The target is a DUF3291 domain-containing protein from Pseudoflavitalea sp. G-6-1-2: MMEFHLAQINIAKMLAPADSPVMAEFMDNLDRINAIADQSEGFVWRLQEEAGNATSVRVYNDDFILVNMSVWTNADTLHQFTYQTAHSDIMRKRRQWFEKMQQMHMVLWYIPAGTTPSVEEAVARLDHVRQHGDTPYAFGFRSRFTPEQAREYINA

The starting design is an 88-residue minibinder: SIFDLEELENGGNKEAYEALYEFMEEFDFFPDSEEEMKKFEKLLKDAVENGDIEGFAKFVGIDLSNPFQLASLQSFLSEMKKLEEELQ

A model of the two together, with the target as the first chain:
């Protein structure tokens, strides 16, 4: 029986260069949030480069877009992590660091357990949800699709 | 009250807080002052209870002419209405 894991990408557009004073508090907190993720129930993988984060990854040919991508065993484990970190002051300070996004900036999708998504695949999933809204192929937190629904959708 | 953001953040209603947080993430809107929090709470309550969605959408930055944004907003408001009714 094929098991699925849940992949997630989010993007945010910085108001200033990553090494600027404007972004310093966010960057200091990024390691702490990633460490919480690393120790979380159901955490599988996150996109990171030599520095231990994904801040060097570029999408949409925009040096100011930060990417965060991770894989979780299921929606409940990602949801628990998200809820745990939502109590931090970092969420209330988001507008100090990032532009308000006008399009969908986060998407979830299922992948076969034991695989890791590429940035190219993640961008395709984000483009899909922007064009079609939530579907079992690409969706947001509130849609609560199951792996079975995603499997059926792909096979249809 | 499911419209009291401070109470929700302190564990007052997990389901309401999760719905609210997921909504705020989706539309990339997070109140960042006491004044903004109180205005958000008031406009949300009006939208949920009285169906007055225009003020809330404008405050959050939701484009009501976009069918996906409208549908998402309506789904969120329906969920909050259901949660409010479950407390009565």
């Amino acid at each position: 029986m094929m098991e699925f894991h849940l992949a997630q990408i989010n993007i945010a557009k910085m108001l200033a260069p990553a090494d600027s004073p404007v972004m310093a508090e966010f960057m200091d907190n990024l390691d702490r949030i990633n460490a919480i993720a690393d120790q979380s129930e159901g955490f599988v993988w996150r996109l990171q480069e030599e520095a231990g984060n994904a801040t060097s990854v570029r999408v949409y040919n925009d040096d100011f877009i930060l990417v965060n991508m991770s894989v979780w065993t299921n929606a409940d484990t990602l949801h628990q992590f998200t809820y745990q970190t939502a109590h931090s002051d970092i969420m209330r300070k988001r507008r100090q660091w990032f532009e308000k996004m006008q399009q969908m900036h986060m998407v979830l999708w299922y992948i076969p357990a034991g695989t890791t998504p590429s940035v190219e695949e993640a961008v395709a999933r984000l483009d899909h949800v922007r064009q079609h809204g939530d579907t079992p192929y690409a969706f947001g937190f509130r849609s609560r699709f199951t792996p079975e629904q995603a499997r059926e959708y792909i096979n249809a | 009250s499911i419209f009291d953001l401070e109470e929700l953040e302190n564990g007052g209603n997990k389901e309401a807080y999760e719905a609210l947080y997921e909504f705020m993430e989706e539309f990339d809107f997070f109140p960042d002052s006491e004044e903004e929090m109180k205005k958000f709470e008031k406009l949300l309550k009006d939208a949920v209870e009285n169906g007055d969605i225009e003020g809330f959408a404008k405050f959050v930055g939701i484009d009501l002419s976009n069918p996906f944004q409208l549908a998402s907003l309506q789904s969120f408001l329906s969920e909050m209405k259901k949660l409010e009714e479950e407390l009565q």

The binder's second helix lies across target T82, Y83, A86 and M91, and its acidic residues meet target R92, R94, R142 and R144. The loop after that helix reaches target M101 and H105. All structures and binding outcomes here come from computation, and none has been measured.

Each mutant is compared with the parent sequence, the best binder so far. What do Y21→K, D28→A and P31→D do together?

Prediction: The mutant is expected to be a weaker binder. It adopts a different pose, with binder D31 hydrogen-bonding to the backbone of target H105 and M106. The tyrosine's packing and the D28 salt bridge to target R94 are gone, though no single substitution can be blamed.

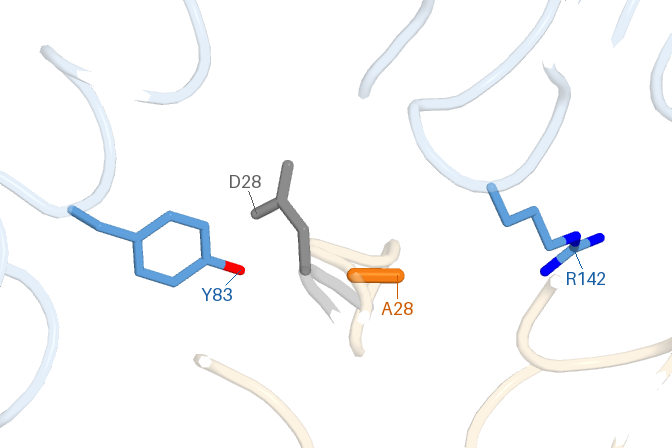
D28→A near target Y83 and R142, with the old binder laid onto the new pose (old side chain gray, new orange, target residues blue). Dashes in these pictures mark polar contacts in a single prediction; the text goes by what most predictions agree on, which may be fewer bonds.

How does E25→M, in the second helix, fare?

Prediction: It is predicted to strengthen binding and joins the parent sequence. Methionine gives up a salt bridge to target R94, keeps the backbone hydrogen bond to H105, and settles against T82 and F141. A flexible, nonpolar side chain seems to suit this spot better than a charge.

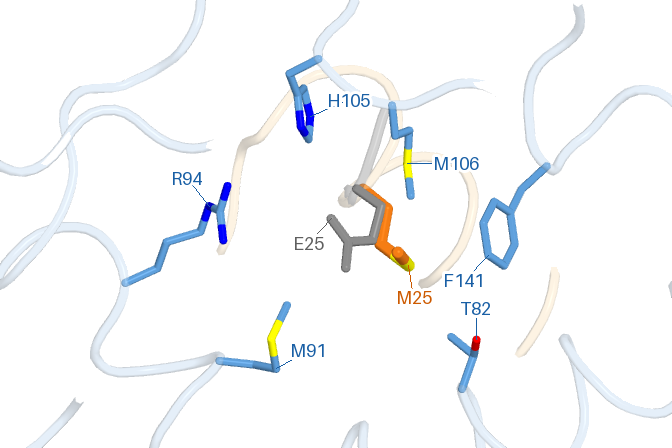
E25→M among target T82, M91, R94, H105, M106 and F141.

What about its neighbor, E26→N?

Prediction: This substitution is predicted to be deleterious. Asparagine rests on target M104 instead of pairing with R142, and binder M25 loses its packing on target T82 and F141. The glutamate may help seat the whole helix.

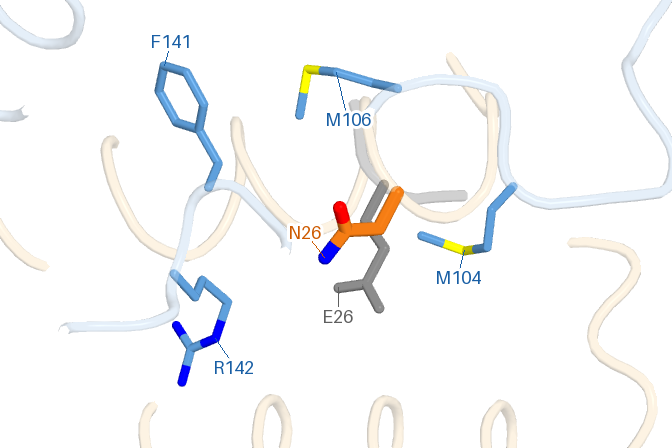
E26→N with target M104, M106, F141 and R142.

What follows from D28→G in the adjoining loop?

Prediction: It is predicted to weaken binding greatly. In the parent sequence, the aspartate forms salt bridges with target R94 and R95 and a hydrogen bond to the M101 backbone. Glycine only grazes target H105, so the loop probably loses an anchor.

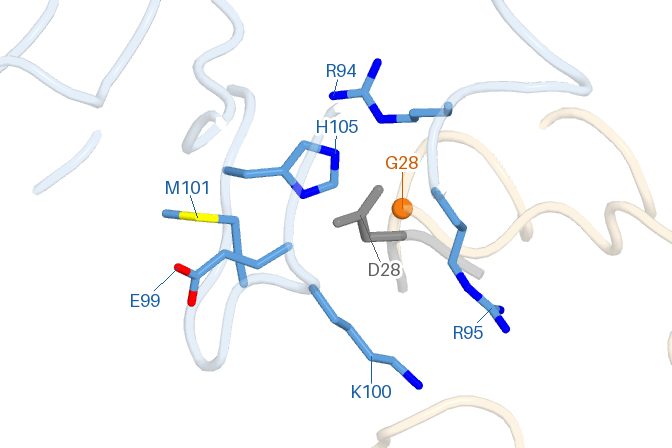
D28→G with target R94, R95, M101 and H105.

Suppose the second helix takes E22→K and E26→I?

Prediction: A much weaker binder is expected. Salt bridges to target R144 and R142 disappear, the pose shifts, and backbone hydrogen bonds to target H105 and K100 break. Removing acids beside these arginines is a plausible cause.

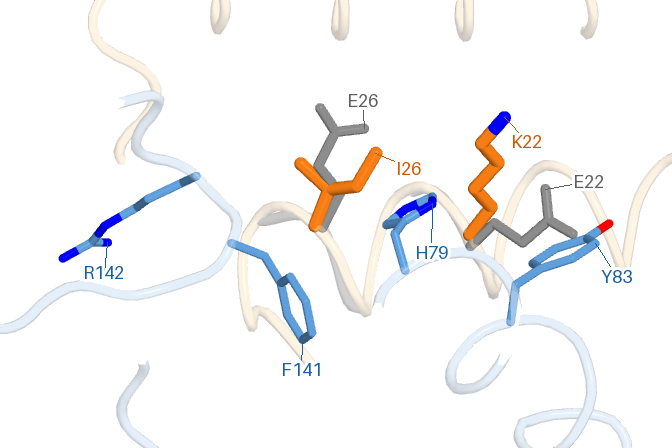
E22→K and E26→I near target H79, Y83, F141 and R142, with the old binder laid onto the new pose.

What does S75→W do in the fifth helix?

Prediction: It is predicted to diminish binding. Tryptophan lies against target R142, where serine made a hydrogen bond. Binder E79 loses its salt bridge to that arginine and binder M25 loses packing, suggesting that the bulky ring disturbs its surroundings.

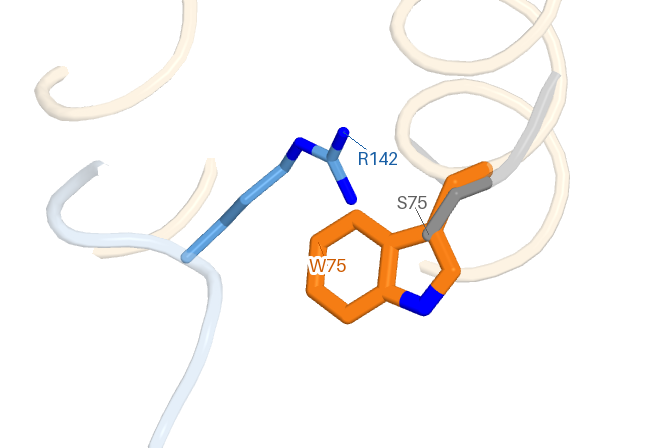
S75→W beside target R142.

How do E26→D, F30→E and F76→L combine?

Prediction: Together they are predicted to be severely damaging. Binder D26 trades the salt bridge with target R142 for hydrogen bonds to the target backbone, while binder L76 still touches that arginine. Loop position 30 gains a salt bridge to target R94 but stops covering M91. The new polar contacts apparently cannot repay these losses.

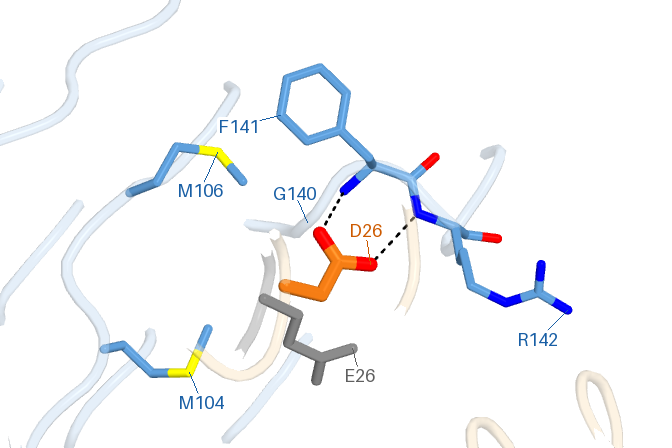
E26→D with target G140, F141 and R142.

What happens with Y21→K alone?

Prediction: This mutant is expected to be a weaker binder. Tyrosine spans target T82, A86 and M91, whereas lysine keeps only A86. A charged side chain is probably a poor match for this largely nonpolar patch.

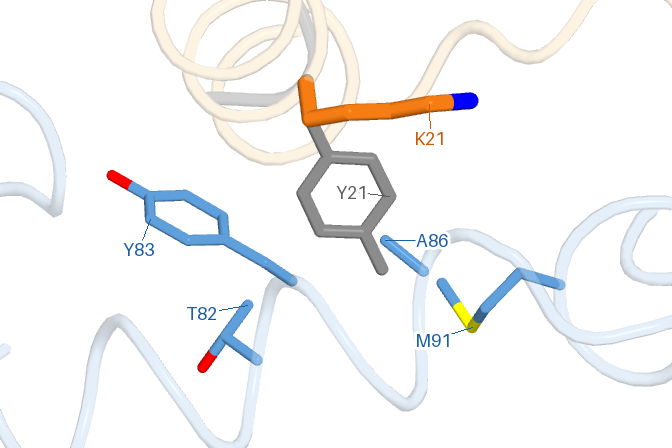
Y21→K with target T82, Y83, A86 and M91.

Where do M25→F, D28→N and F68→Y lead?

Prediction: They are predicted to diminish binding sharply. Binder F25 packs broadly, including on target M91 and M106, but uncharged binder N28 cannot form the salt bridges to target R94 and R95. In the fifth helix, the ring at 68 moves from target H132 and G133 to Q102 and Q103. Extra packing need not mean a better design.

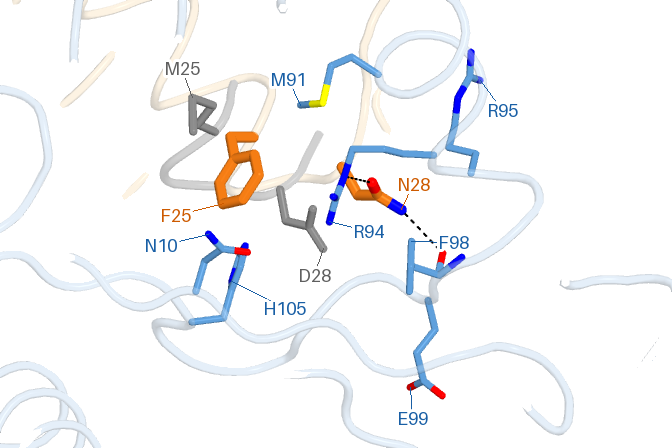
D28→N and M25→F with target N10, M91, R94, R95, F98 and H105.

And D28→E with F68→S?

Prediction: The pair is predicted to be highly deleterious. Glutamate still pairs with target R94 and R95 but loses the hydrogen bond to the M101 backbone, and serine gives up the ring's packing on target H132 and G133. Side-chain length may matter at 28, although the loss at 68 could also explain the result.

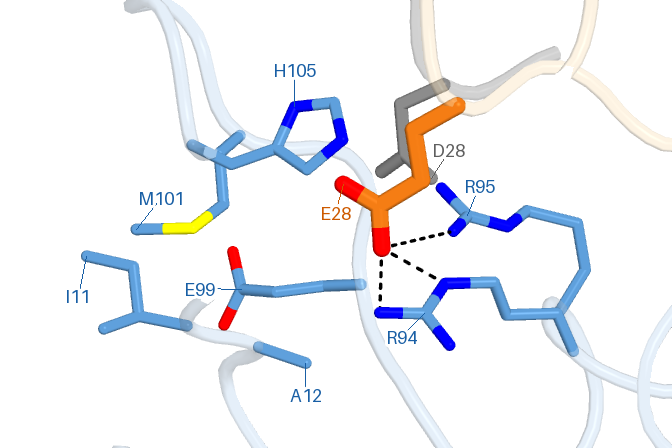
D28→E with target R94, R95, M101 and H105.

What does Y21→V bring?

Prediction: It is predicted to be neutral, and the parent sequence stays as it is. Valine contacts target Y83 and A86 in place of T82, A86 and M91. Set beside the lysine result, this suggests that nonpolar character matters more here than an aromatic ring.

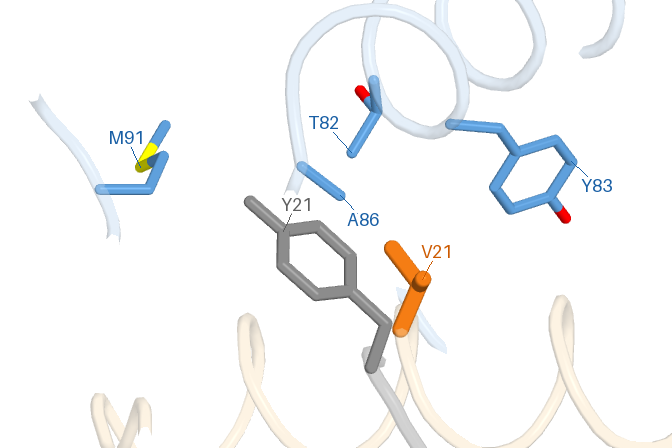
Y21→V with target T82, Y83, A86 and M91.

How about E18→D, in the second helix, with F76→H?

Prediction: These are predicted to weaken binding substantially. The shorter acid scarcely reaches target Y83, while histidine preserves contact with target R142. Binder E22 loses its salt bridge and binder M25 its packing, so the cost may lie partly in how the helix sits.

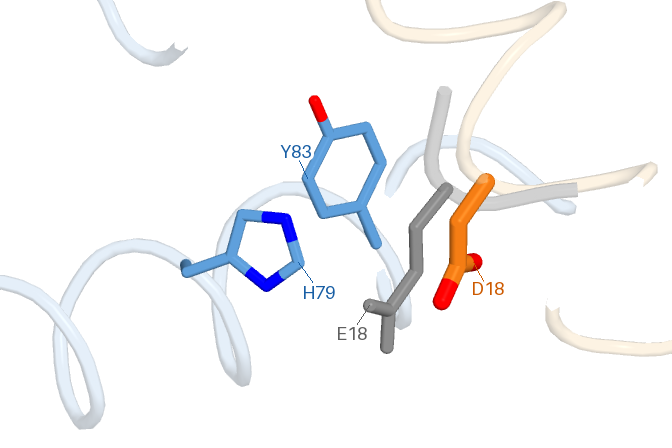
E18→D beside target H79 and Y83.

What if F27→E, D28→R and F76→D arrive together?

Prediction: The mutant is expected to be a far weaker binder. Its placement on the target is too uncertain for contacts to be read. Repulsion between the new arginine and target R94 and R95 is one possible reason.

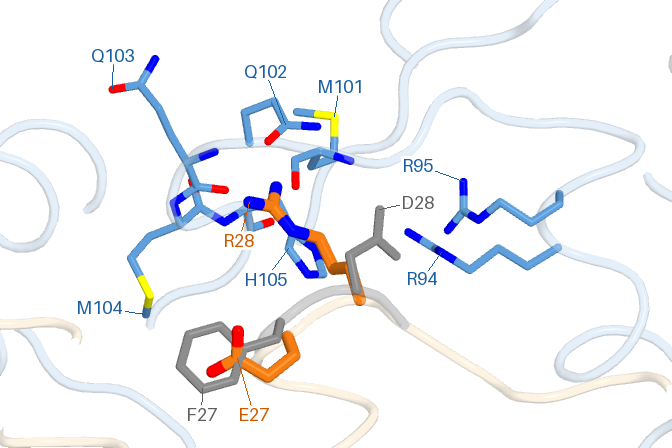
D28→R and F27→E near target R94, R95, M101 and H105, with the mutant laid onto the earlier design's pose.

What comes of E35→K in the third helix and Q69→R in the fifth?

Prediction: The pair is predicted to be beneficial, and both enter the parent sequence. Where glutamine merely brushed target Q102, arginine hydrogen-bonds to its backbone and lies against target M104. Binder position 35 has no lasting target contact either way. The contacts point to the arginine, but neither substitution is tested alone.

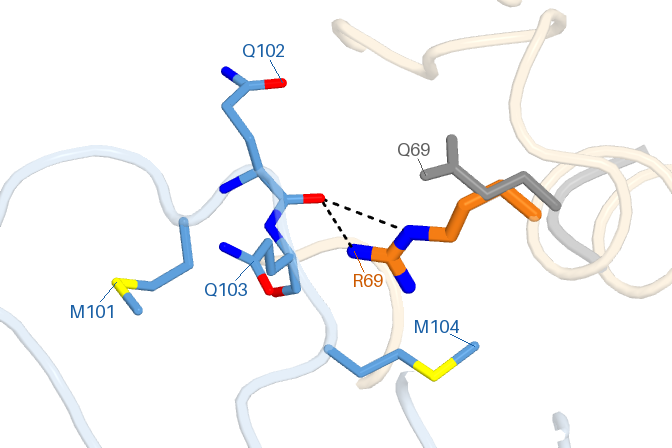
Q69→R with target M101, Q102, Q103 and M104.

How does the design respond to E9→A, in the first helix, with S75→D?

Prediction: They are predicted to be tolerated, without gain, and are not kept. Alanine loses the salt bridge to target R92 and most contact with H87, while position 75 stays at the fringe of target R142. That salt bridge appears dispensable here.

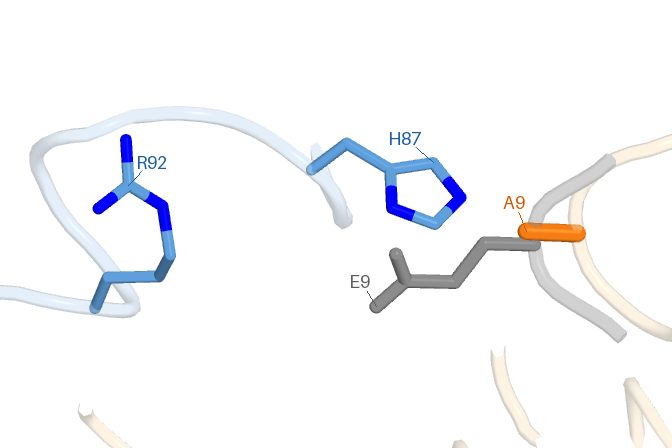
E9→A beside target H87 and R92.

What happens when Y21→V comes with E22→S and F29→A?

Prediction: This combination is predicted to boost binding and becomes the parent sequence. Valine holds target Y83 and A86, and serine keeps a hydrogen bond to Y83 while giving up the R144 salt bridge. Loop position 29 only skims target K100, before and after. Binder Y17 gains a hydrogen bond to the target Y83 backbone, and binder M25 reaches target M91, although binder E26 nears the like-charged target D134. Smaller side chains may let the helix settle better.

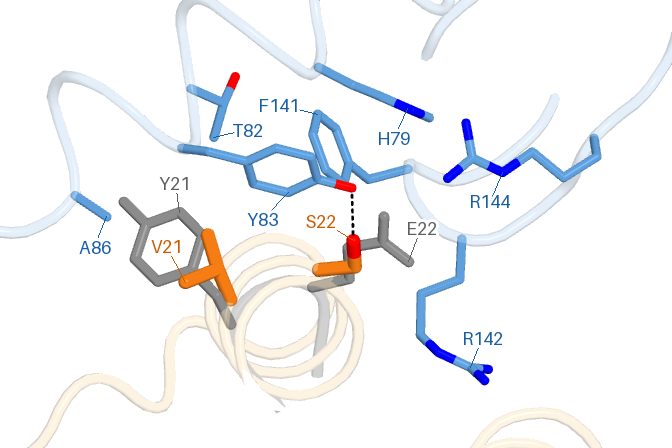
E22→S and Y21→V with target T82, Y83, A86, F141 and R144.

What is the effect of M25→Y, R69→L and F76→D?

Prediction: They are predicted to be damaging. Tyrosine keeps much of methionine's packing and hydrogen-bonds to target N10, but leaves M91. Leucine loses the contact with target M104, and the new aspartate sits near target D134, where repulsion is likely. Any of these could contribute.

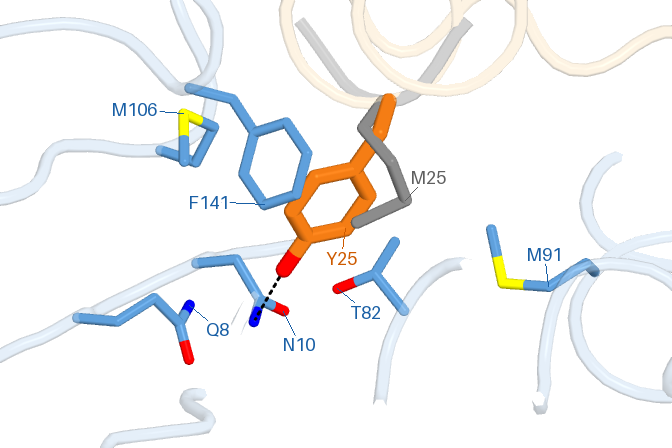
M25→Y with target N10, T82, M91, M106 and F141.

What does V60→A change in the fourth helix?

Prediction: It is predicted to be neutral and is not carried forward. The hydrogen bond to target K100 comes from the binder's backbone, which alanine also supplies.

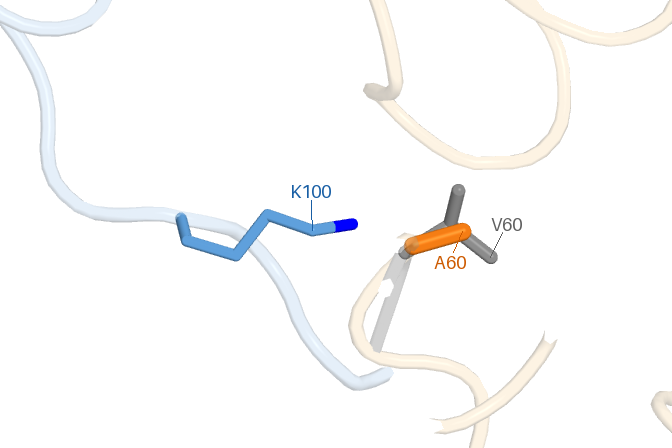
V60→A beside target K100.

The best design carries Y21→V, E22→S, E25→M, F29→A, E35→K and Q69→R. Its interface is modelled with confidence, and it is expected to be a far stronger binder than the starting design.

Its sequence is: SIFDLEELENGGNKEAYEALVSFMMEFDAFPDSEKEMKKFEKLLKDAVENGDIEGFAKFVGIDLSNPFRLASLQSFLSEMKKLEEELQ

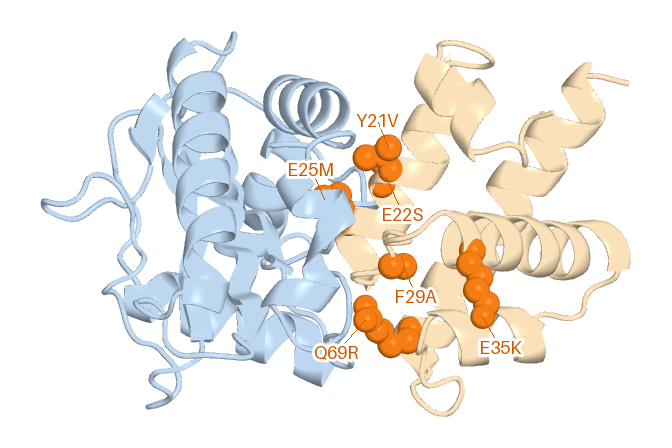
The whole final complex, with the target pale blue, the binder pale orange and side chains that differ from the start as orange spheres.

What, then, does this target want? The predictions favor an aspartate at binder position 28, engaging target R94, R95 and the M101 backbone, and a methionine at 25, lying among target T82, M91, M106 and F141. They favor glutamate at 26 near target R142 and an uncharged packing residue at 21, with valine doing best alongside serine at 22 and alanine at 29. On the less direct evidence of combined substitutions, they also favor arginine at 69 together with lysine at 35, and keeping binder E18, F30, F68 and F76.

The predictions argue against replacing binder D28, and against lysine at 21, asparagine at 26 or tryptophan at 75. More tentatively, they discourage adding an acid beside target D134 or exchanging the nonpolar cover over target M91 for a charge.